The target was a hydrogenase maturation protease from Thiohalophilus.

Target sequence: MKALLIAGIGSPFGADQLGWQVVDDLQKSAAATLQHCTFLKLDRPGAGLIERLQGYARVILIDALQAGRPRGTLVRLDAEQISEQAAGLSSHNFGVAEAVALGRVMGQLPQELVLYGLDAGEKPDMAFETGETEQLVARVVHELSERERDQIISSPER

Starting binder sequence: SELRRRRYRYARRLFEIWAFGFRKLARKLRLSRRGLEELRRKFLEAFERIFRARGLDRDPRSLEVLDEFKEALDQ

In silico complex, binder last:
Amino acid sequence: MKALLIAGIGSPFGADQLGWQVVDDLQKSAAATLQHCTFLKLDRPGAGLIERLQGYARVILIDALQAGRPRGTLVRLDAEQISEQAAGLSSHNFGVAEAVALGRVMGQLPQELVLYGLDAGEKPDMAFETGETEQLVARVVHELSERERDQIISSPER
Amino acid sequence: SELRRRRYRYARRLFEIWAFGFRKLARKLRLSRRGLEELRRKFLEAFERIFRARGLDRDPRSLEVLDEFKEALDQ
């Protein structure tokens, strides 16, 4: 079983590019915490999403959303929150919430599943700017770094 | 009517994804009759929740998709 998958959900258009933009930026990062990560870019995976997540203990999804908040608002959702947000996630996410809800019903979700996103606000047709995506990239790197340090401190000696 | 068309497309896609998922899981698990009934109930409850949350229960054409889903789970 591989440890971590970072999957960018997106398309080539407007704010929907976010997941792909962030994966590209993370892959260019020199942060040591990313050395053991697998990266995927997925084009609106629909029914196939849960199958793409198999074999990983932990999955981080990255996707744009529209939930009525100001553009650039950072959102972090766990698996339960993703599935409960089916009505709140935009149709441009192409069934991520519904696929996760299906995975929960089937008992086939990864042990840890989170989604990071930025709200597109009133401009879903506009790609996010570098300043907006940098905030999300930094947040992901920071969380992974904190977890790796916690694992080192908490590991049985040797 | 554009909203109605979008809702119907969404309902159709939801049906296709979830019906396929149900059949795949049911075949893999080889459940007893009681186990299969429980799985049907869980799938239907989750499907209906999404249906209602997306306002699909107000669209007659989309409601046909819900009925089709109930029938697909019973077969």

Every structure and effect described here was predicted, and none rests on a binding measurement.

The first variant, A53V with R54L, probably bound far less strongly than the starting design. In the binder's second helix, Ala53 had rested against target Ala87, while Arg54 had made a salt bridge with target Glu98 and a hydrogen bond to the backbone of Ala86. Leucine can form neither bond, which may explain the loss, although the bulkier valine could have contributed. The variant could not be placed on the target with confidence.

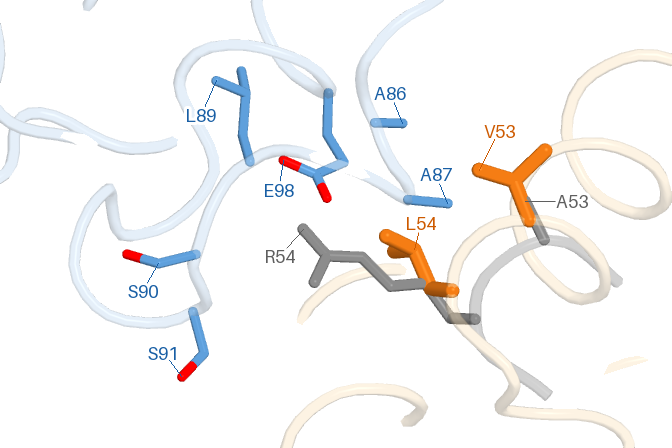
R54L and A53V laid onto the earlier pose near target Ala86, Ala87 and Glu98, with old side chains gray, new ones orange and target residues blue. Only one of the repeated predictions is pictured each time, with dashes for its possible hydrogen bonds; only those that persist from model to model count as bonds in the text.

Predicted affinity after L25M and R54W stood below that of the starting design. Leu25, in the binder's first helix, had packed against target Met106, and methionine kept that position greasy. Tryptophan, however, has no positive charge to offer target Glu98. With no reliable pose to inspect, the loss of Arg54 was only the likelier cause.

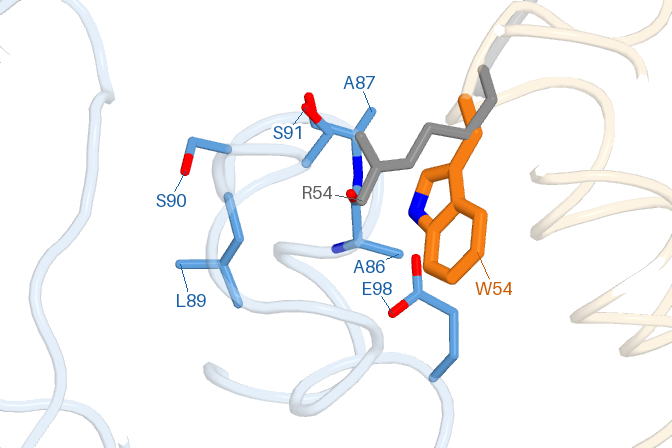
R54W laid onto the earlier pose, near target Ala86, Ser90 and Glu98.

Binding affinity following L25T and R54L turned out lower in the prediction. Threonine offered less nonpolar surface for target Met106, and leucine again removed the arginine's polar bonds. The binding position was uncertain, so the two effects could not be separated.

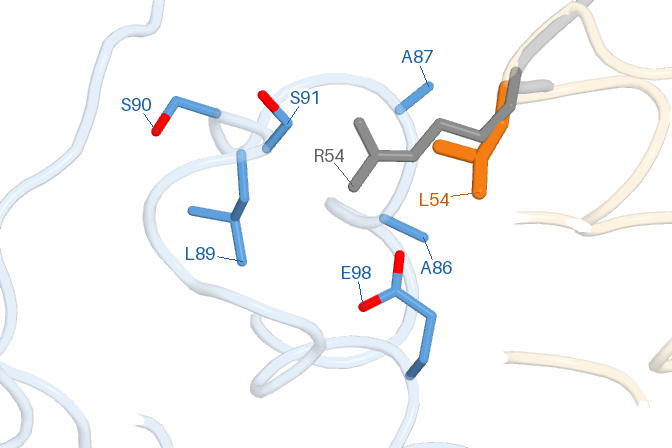
R54L laid onto the earlier pose, beside target Ala86 and Glu98.

With A46P and R54I, engagement with the target likely faded sharply. Binder Ala46 had only grazed target Val105, but it sat within the second helix, where proline would break the backbone hydrogen bonding. Isoleucine also gave up the salt bridge to target Glu98. Either could have accounted for the lack of a convincing complex.

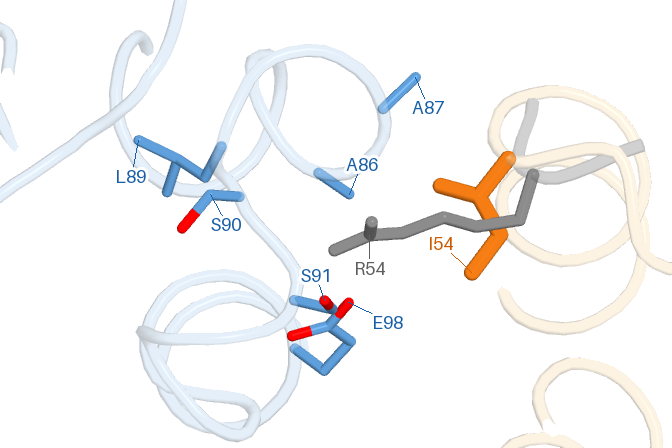
R54I laid onto the earlier pose, with target Ala86, Leu89 and Glu98 nearby.

The G21F and R54Y variant was thought to leave the binder much less able to bind. Gly21, in the first helix, had lain just within reach of target Met106, where a phenyl ring may not have fitted. Tyrosine can donate a hydrogen bond but lacks arginine's charge, and again no dependable pose emerged. Every replacement of binder Arg54 had scored as a setback, which suggested that it anchored the interface, though it had never been changed alone.

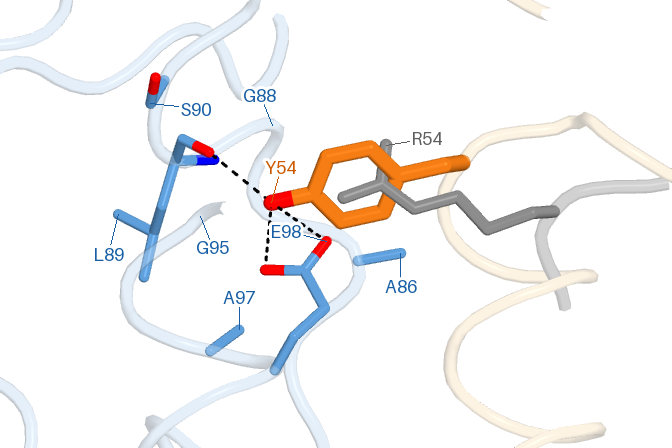
R54Y among target Ala86, Ser90, Ala97 and Glu98.

The L25A and K42E variant probably bound about as strongly as the starting design. Binder Ala25 still packed against target Met106, and Glu42, in the second helix, brushed target Val105 as lightly as the lysine had. Binder Trp18 picked up a contact with target Phe94. Apparently position 25 did not need a large side chain and the charge at 42 mattered little. The starting design remained the best so far.

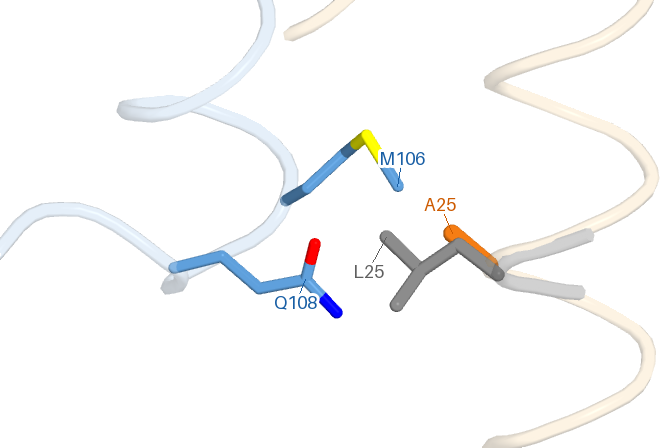
L25A next to target Met106 and Gln108.

Predicted affinity after K28R and F43Y stood far below that of the starting design. Binder Lys28 had scarcely reached target Gln108, and arginine preserved its charge. Phe43, in the second helix, had nestled against target Leu102, Val105 and Met106. Pushing a hydroxyl into that nonpolar patch would cost it its bonds to water, making F43Y the stronger suspect, but there was no trustworthy pose to confirm this.

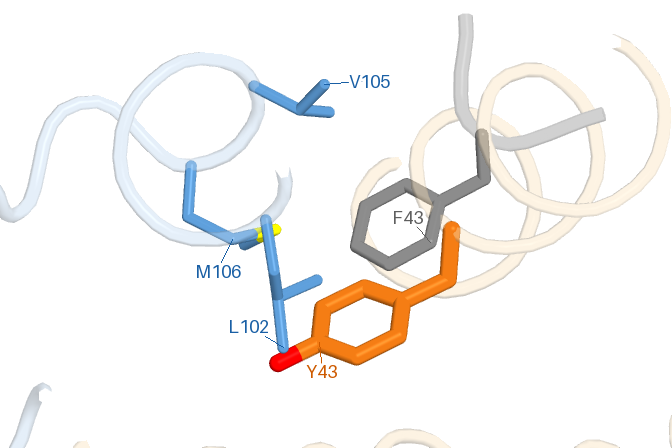
F43Y facing target Leu102, Val105 and Met106.

Binding affinity following W18F and R49L turned out much higher in the prediction. In the first helix, Trp18 had packed against target Ala101 and Leu102, and Phe18 kept those contacts while adding Phe94. In the second helix, Arg49 had found no lasting partner, whereas Leu49 lay against target Ser83 and Glu84. Binder Ile50 also gained target Ala97 and Ala101.

The smaller ring may have let the helices settle more snugly while the leucine widened the contact area, but neither mutation could be credited alone. The gain came even though binder Lys24 lost its salt bridge to target Glu51 and binder Phe43 drew away from target Leu102. This variant became the best design so far, and both mutations were carried forward.

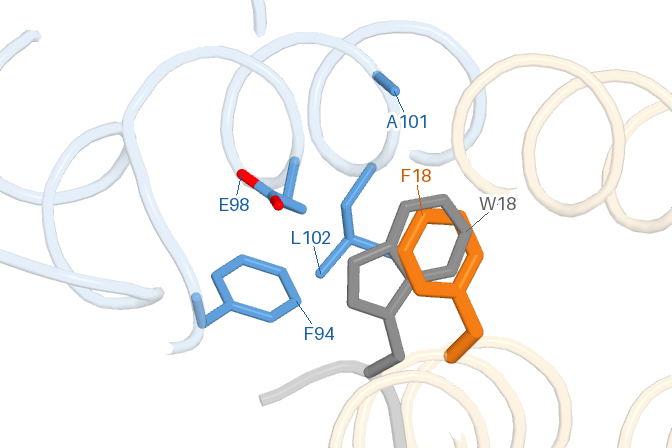
W18F among target Phe94, Glu98, Ala101 and Leu102.

With I50E and R54W, engagement with the target likely faded steeply. Binder Ile50 had packed against target Ala97, Glu98 and Ala101, so glutamate would have put a negative charge on a largely nonpolar surface beside another acid. Tryptophan also removed Arg54's salt bridge to target Glu98 and its hydrogen bonds to the backbone of Ala86 and Ser90. Both changes looked unfavorable, and the model found no secure placement.

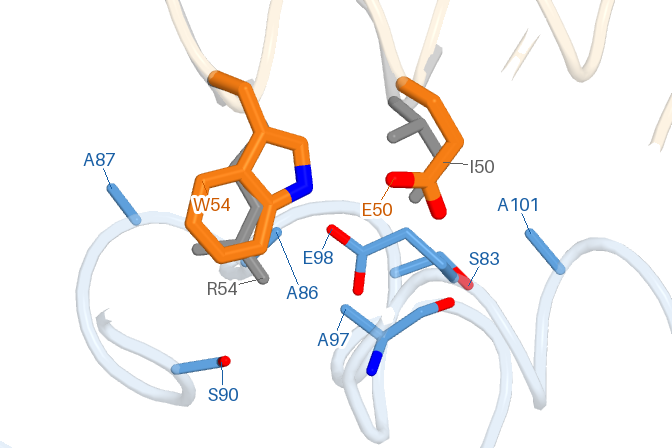
R54W and I50E laid onto the earlier pose, near target Ala86, Ala97, Glu98 and Ala101.

The R34E and E48L variant was thought to leave the binder better able to bind. Both positions lay in the second helix, and neither touched the target consistently before or after, so the contacts did not explain the gain. An effect on helix stability or overall charge was conceivable. Both mutations joined W18F and R49L in the new best design so far.

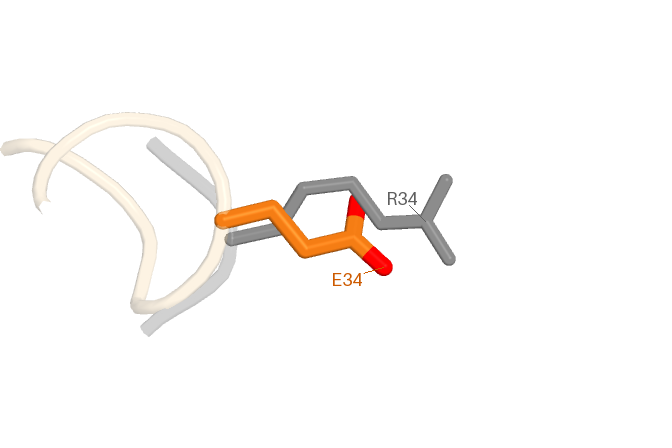
R34E, with no target residue close enough to be drawn.

The I17L and L49M variant probably bound far less strongly than the best design so far. In the first helix, Leu17 kept isoleucine's contacts with target Ala47 and Phe94 and added Leu102, while binder Met49 stayed against target Ser83 and Glu84. Elsewhere, packing was lost between binder Phe18 and target Phe94, binder Tyr10 and target Ser91, and binder Arg54 and target Ala86. These conservative changes in shape seemed to have unsettled the surrounding fit, which one added contact could not repay.

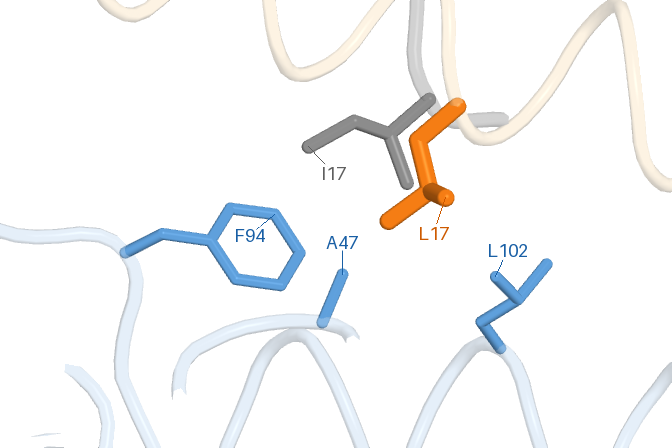
I17L beside target Ala47, Phe94 and Leu102.

Predicted affinity after L25Y and A53V stood below that of the best design so far. Where leucine had packed only against target Met106, Tyr25 also reached Val105 and hydrogen-bonded to the Met106 backbone. Binder Val53 pressed on target Ala86 and Ala87, which alanine had merely skimmed. Binder Phe43 regained target Leu102, but Phe18 lost target Ala101. Extra bulk at the two ends of the interface may have eased its center away from the target.

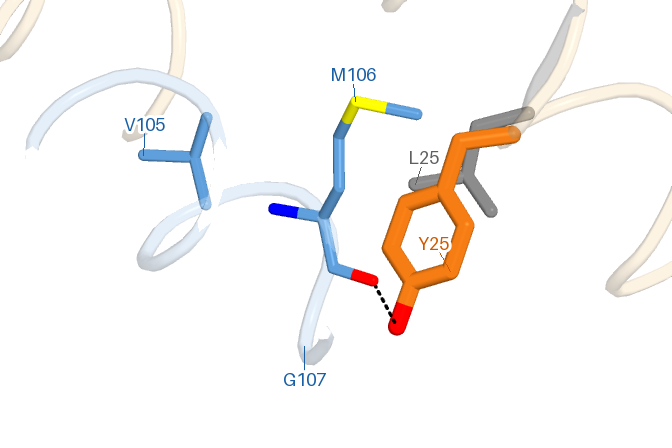
L25Y near target Val105, Met106 and Gly107.

Binding affinity following R13E and L25Q turned out essentially unchanged in the prediction. Arg13, in the first helix, had hydrogen-bonded to target Asn93, whereas glutamate only brushed Asn93 and Phe94. Binder Gln25 kept the packing on target Met106 and added a hydrogen bond to its backbone. Binder Tyr10 shifted from target Ser91 to Asn93, and Arg54 lost its bonds to the backbone of target Ala86 and Leu89 but kept its salt bridge. The gains and losses may have cancelled or simply been minor, and neither mutation was kept.

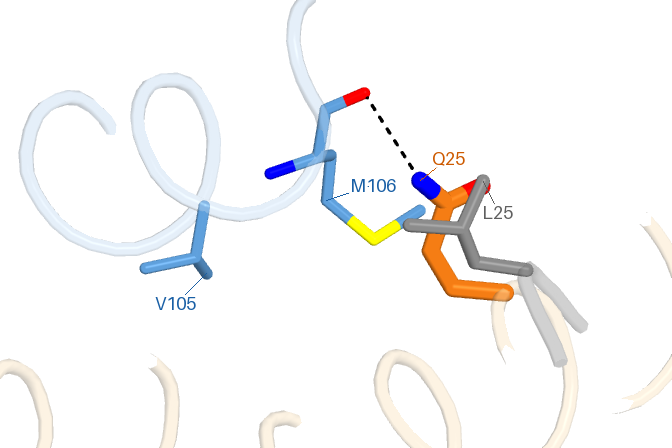
L25Q alongside target Val105 and Met106.

With L25Q and I50F, engagement with the target likely faded greatly. Gln25 met target Met106 just as it had in the previous, neutral variant, which cast suspicion on I50F. The ring kept isoleucine's contacts with target Ala97, Glu98 and Ala101 and added Ala86. Around it, binder Phe18 lost target Ala101, Leu49 lost target Ser83 and Arg54 lost its packing on target Ala86, although Phe43 regained target Leu102. Phenylalanine was probably too large here and displaced its neighbors.

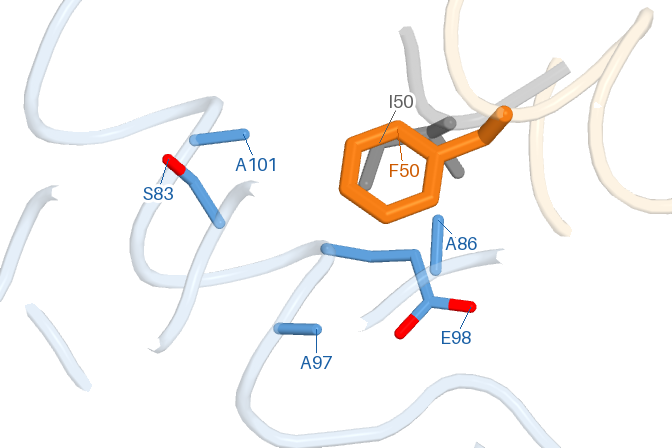
I50F among target Ser83, Ala86, Ala97, Glu98 and Ala101.

The I17N and F18H variant was thought to leave the binder far less able to bind. Together, binder Ile17 and Phe18 had covered target Ala47, Phe94, Ala101 and Leu102. Asparagine and histidine need hydrogen-bond partners that these side chains cannot supply, a plausible reason why no well-defined complex was predicted.

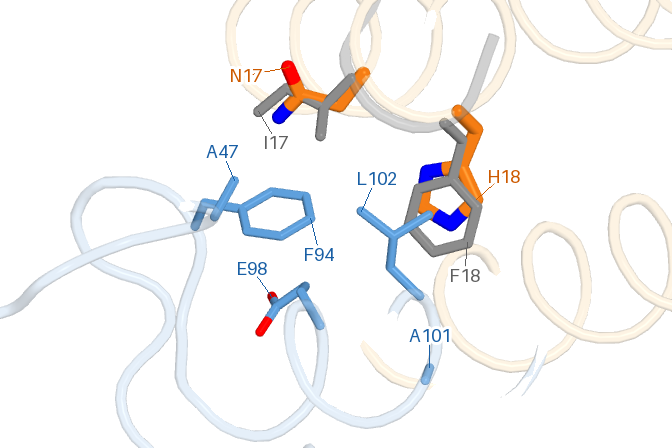
F18H and I17N laid onto the earlier pose, near target Ala47, Phe94, Ala101 and Leu102.

The I17T and K42E variant probably bound about as strongly as the best design so far. Binder Thr17 held on to target Phe94 but no longer reached Ala47, Glu42 again only grazed target Val105, and binder Tyr10 lost target Ser91. Threonine, like isoleucine, branches right next to the backbone, while leucine and asparagine do not. That shape may have mattered more than size at position 17, although each replacement came with a second mutation. The variant was not carried forward.

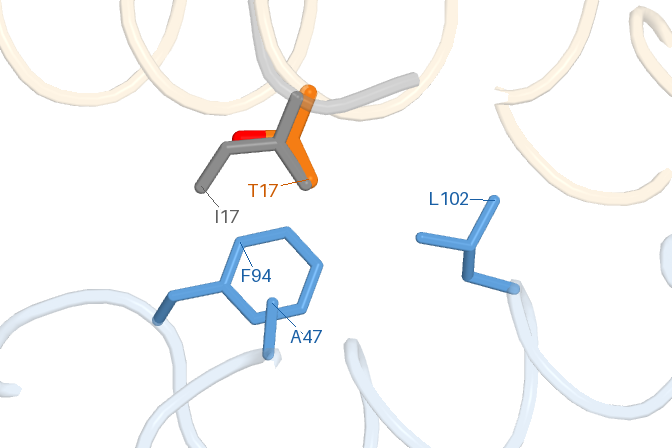
I17T near target Ala47, Phe94 and Leu102.

Predicted affinity after Y10K and A46V stood far below that of the best design so far. Tyr10, in the first helix, had packed against target Ser91 and Glu98 and hydrogen-bonded to Glu98. Lysine might in principle pair with that acid, but it lacks the ring's flat packing surface. Binder Ala46 had sat close to target Ala101, Arg104 and Val105, where valine may have been crowded and would suit the helix less well. The pose was too uncertain to assign the blame.

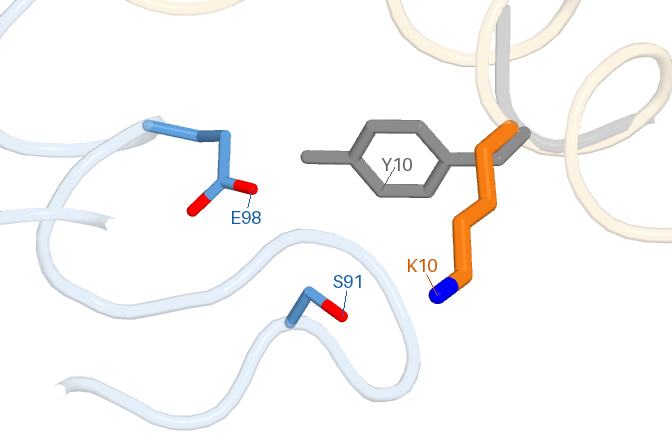
Y10K laid onto the earlier pose, beside target Ser91 and Glu98.

The best design overall carried W18F, R34E, E48L and R49L. It had a confidently modelled interface and was predicted to bind far better than the starting design.

Final binder sequence: SELRRRRYRYARRLFEIFAFGFRKLARKLRLSREGLEELRRKFLEAFLLIFRARGLDRDPRSLEVLDEFKEALDQ

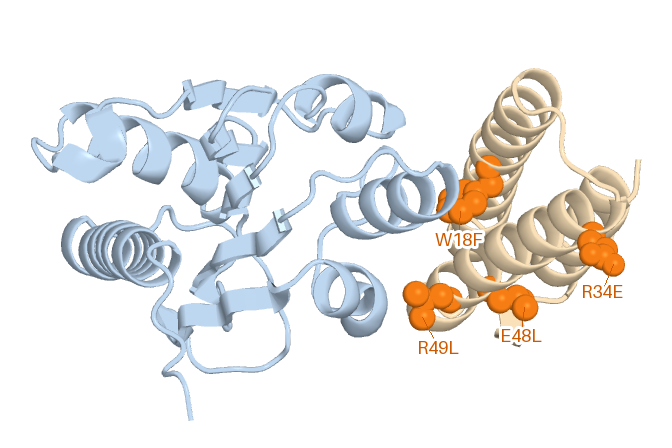
The whole final complex, with the target pale blue, the binder pale orange and the side chains that differ from the start shown as orange spheres.

For this target, the predictions favored a closely fitted nonpolar core beside a polar anchor. The anchor was binder Arg54, which paired with target Glu98 and bonded to the backbone of Ala86, Leu89 and Ser90, with binder Tyr10 also holding Glu98. The core favored phenylalanine at binder position 18 against target Phe94, Ala101 and Leu102, phenylalanine at 43 against Val105 and Met106, and isoleucine at 50 against Ala97, Glu98 and Ala101. Around these, binder Leu14 and an isoleucine or threonine at 17 covered target Phe94, and binder Leu49 extended the interface to target Ser83 and Glu84. Binder positions 13, 25 and 42 appeared more forgiving, while Glu34 and Leu48 were favored together without any steady contact.

Because mutations always came in pairs, the lessons for single positions remained inferences. The predictions argued against replacing binder Arg54 or Tyr10, putting polar groups at 18, 43 or 50, adding bulk at 21, 46, 50 or 53, and placing proline in the second helix. Extra contacts at a mutated residue did not improve predicted binding when they came at the expense of Phe18's packing.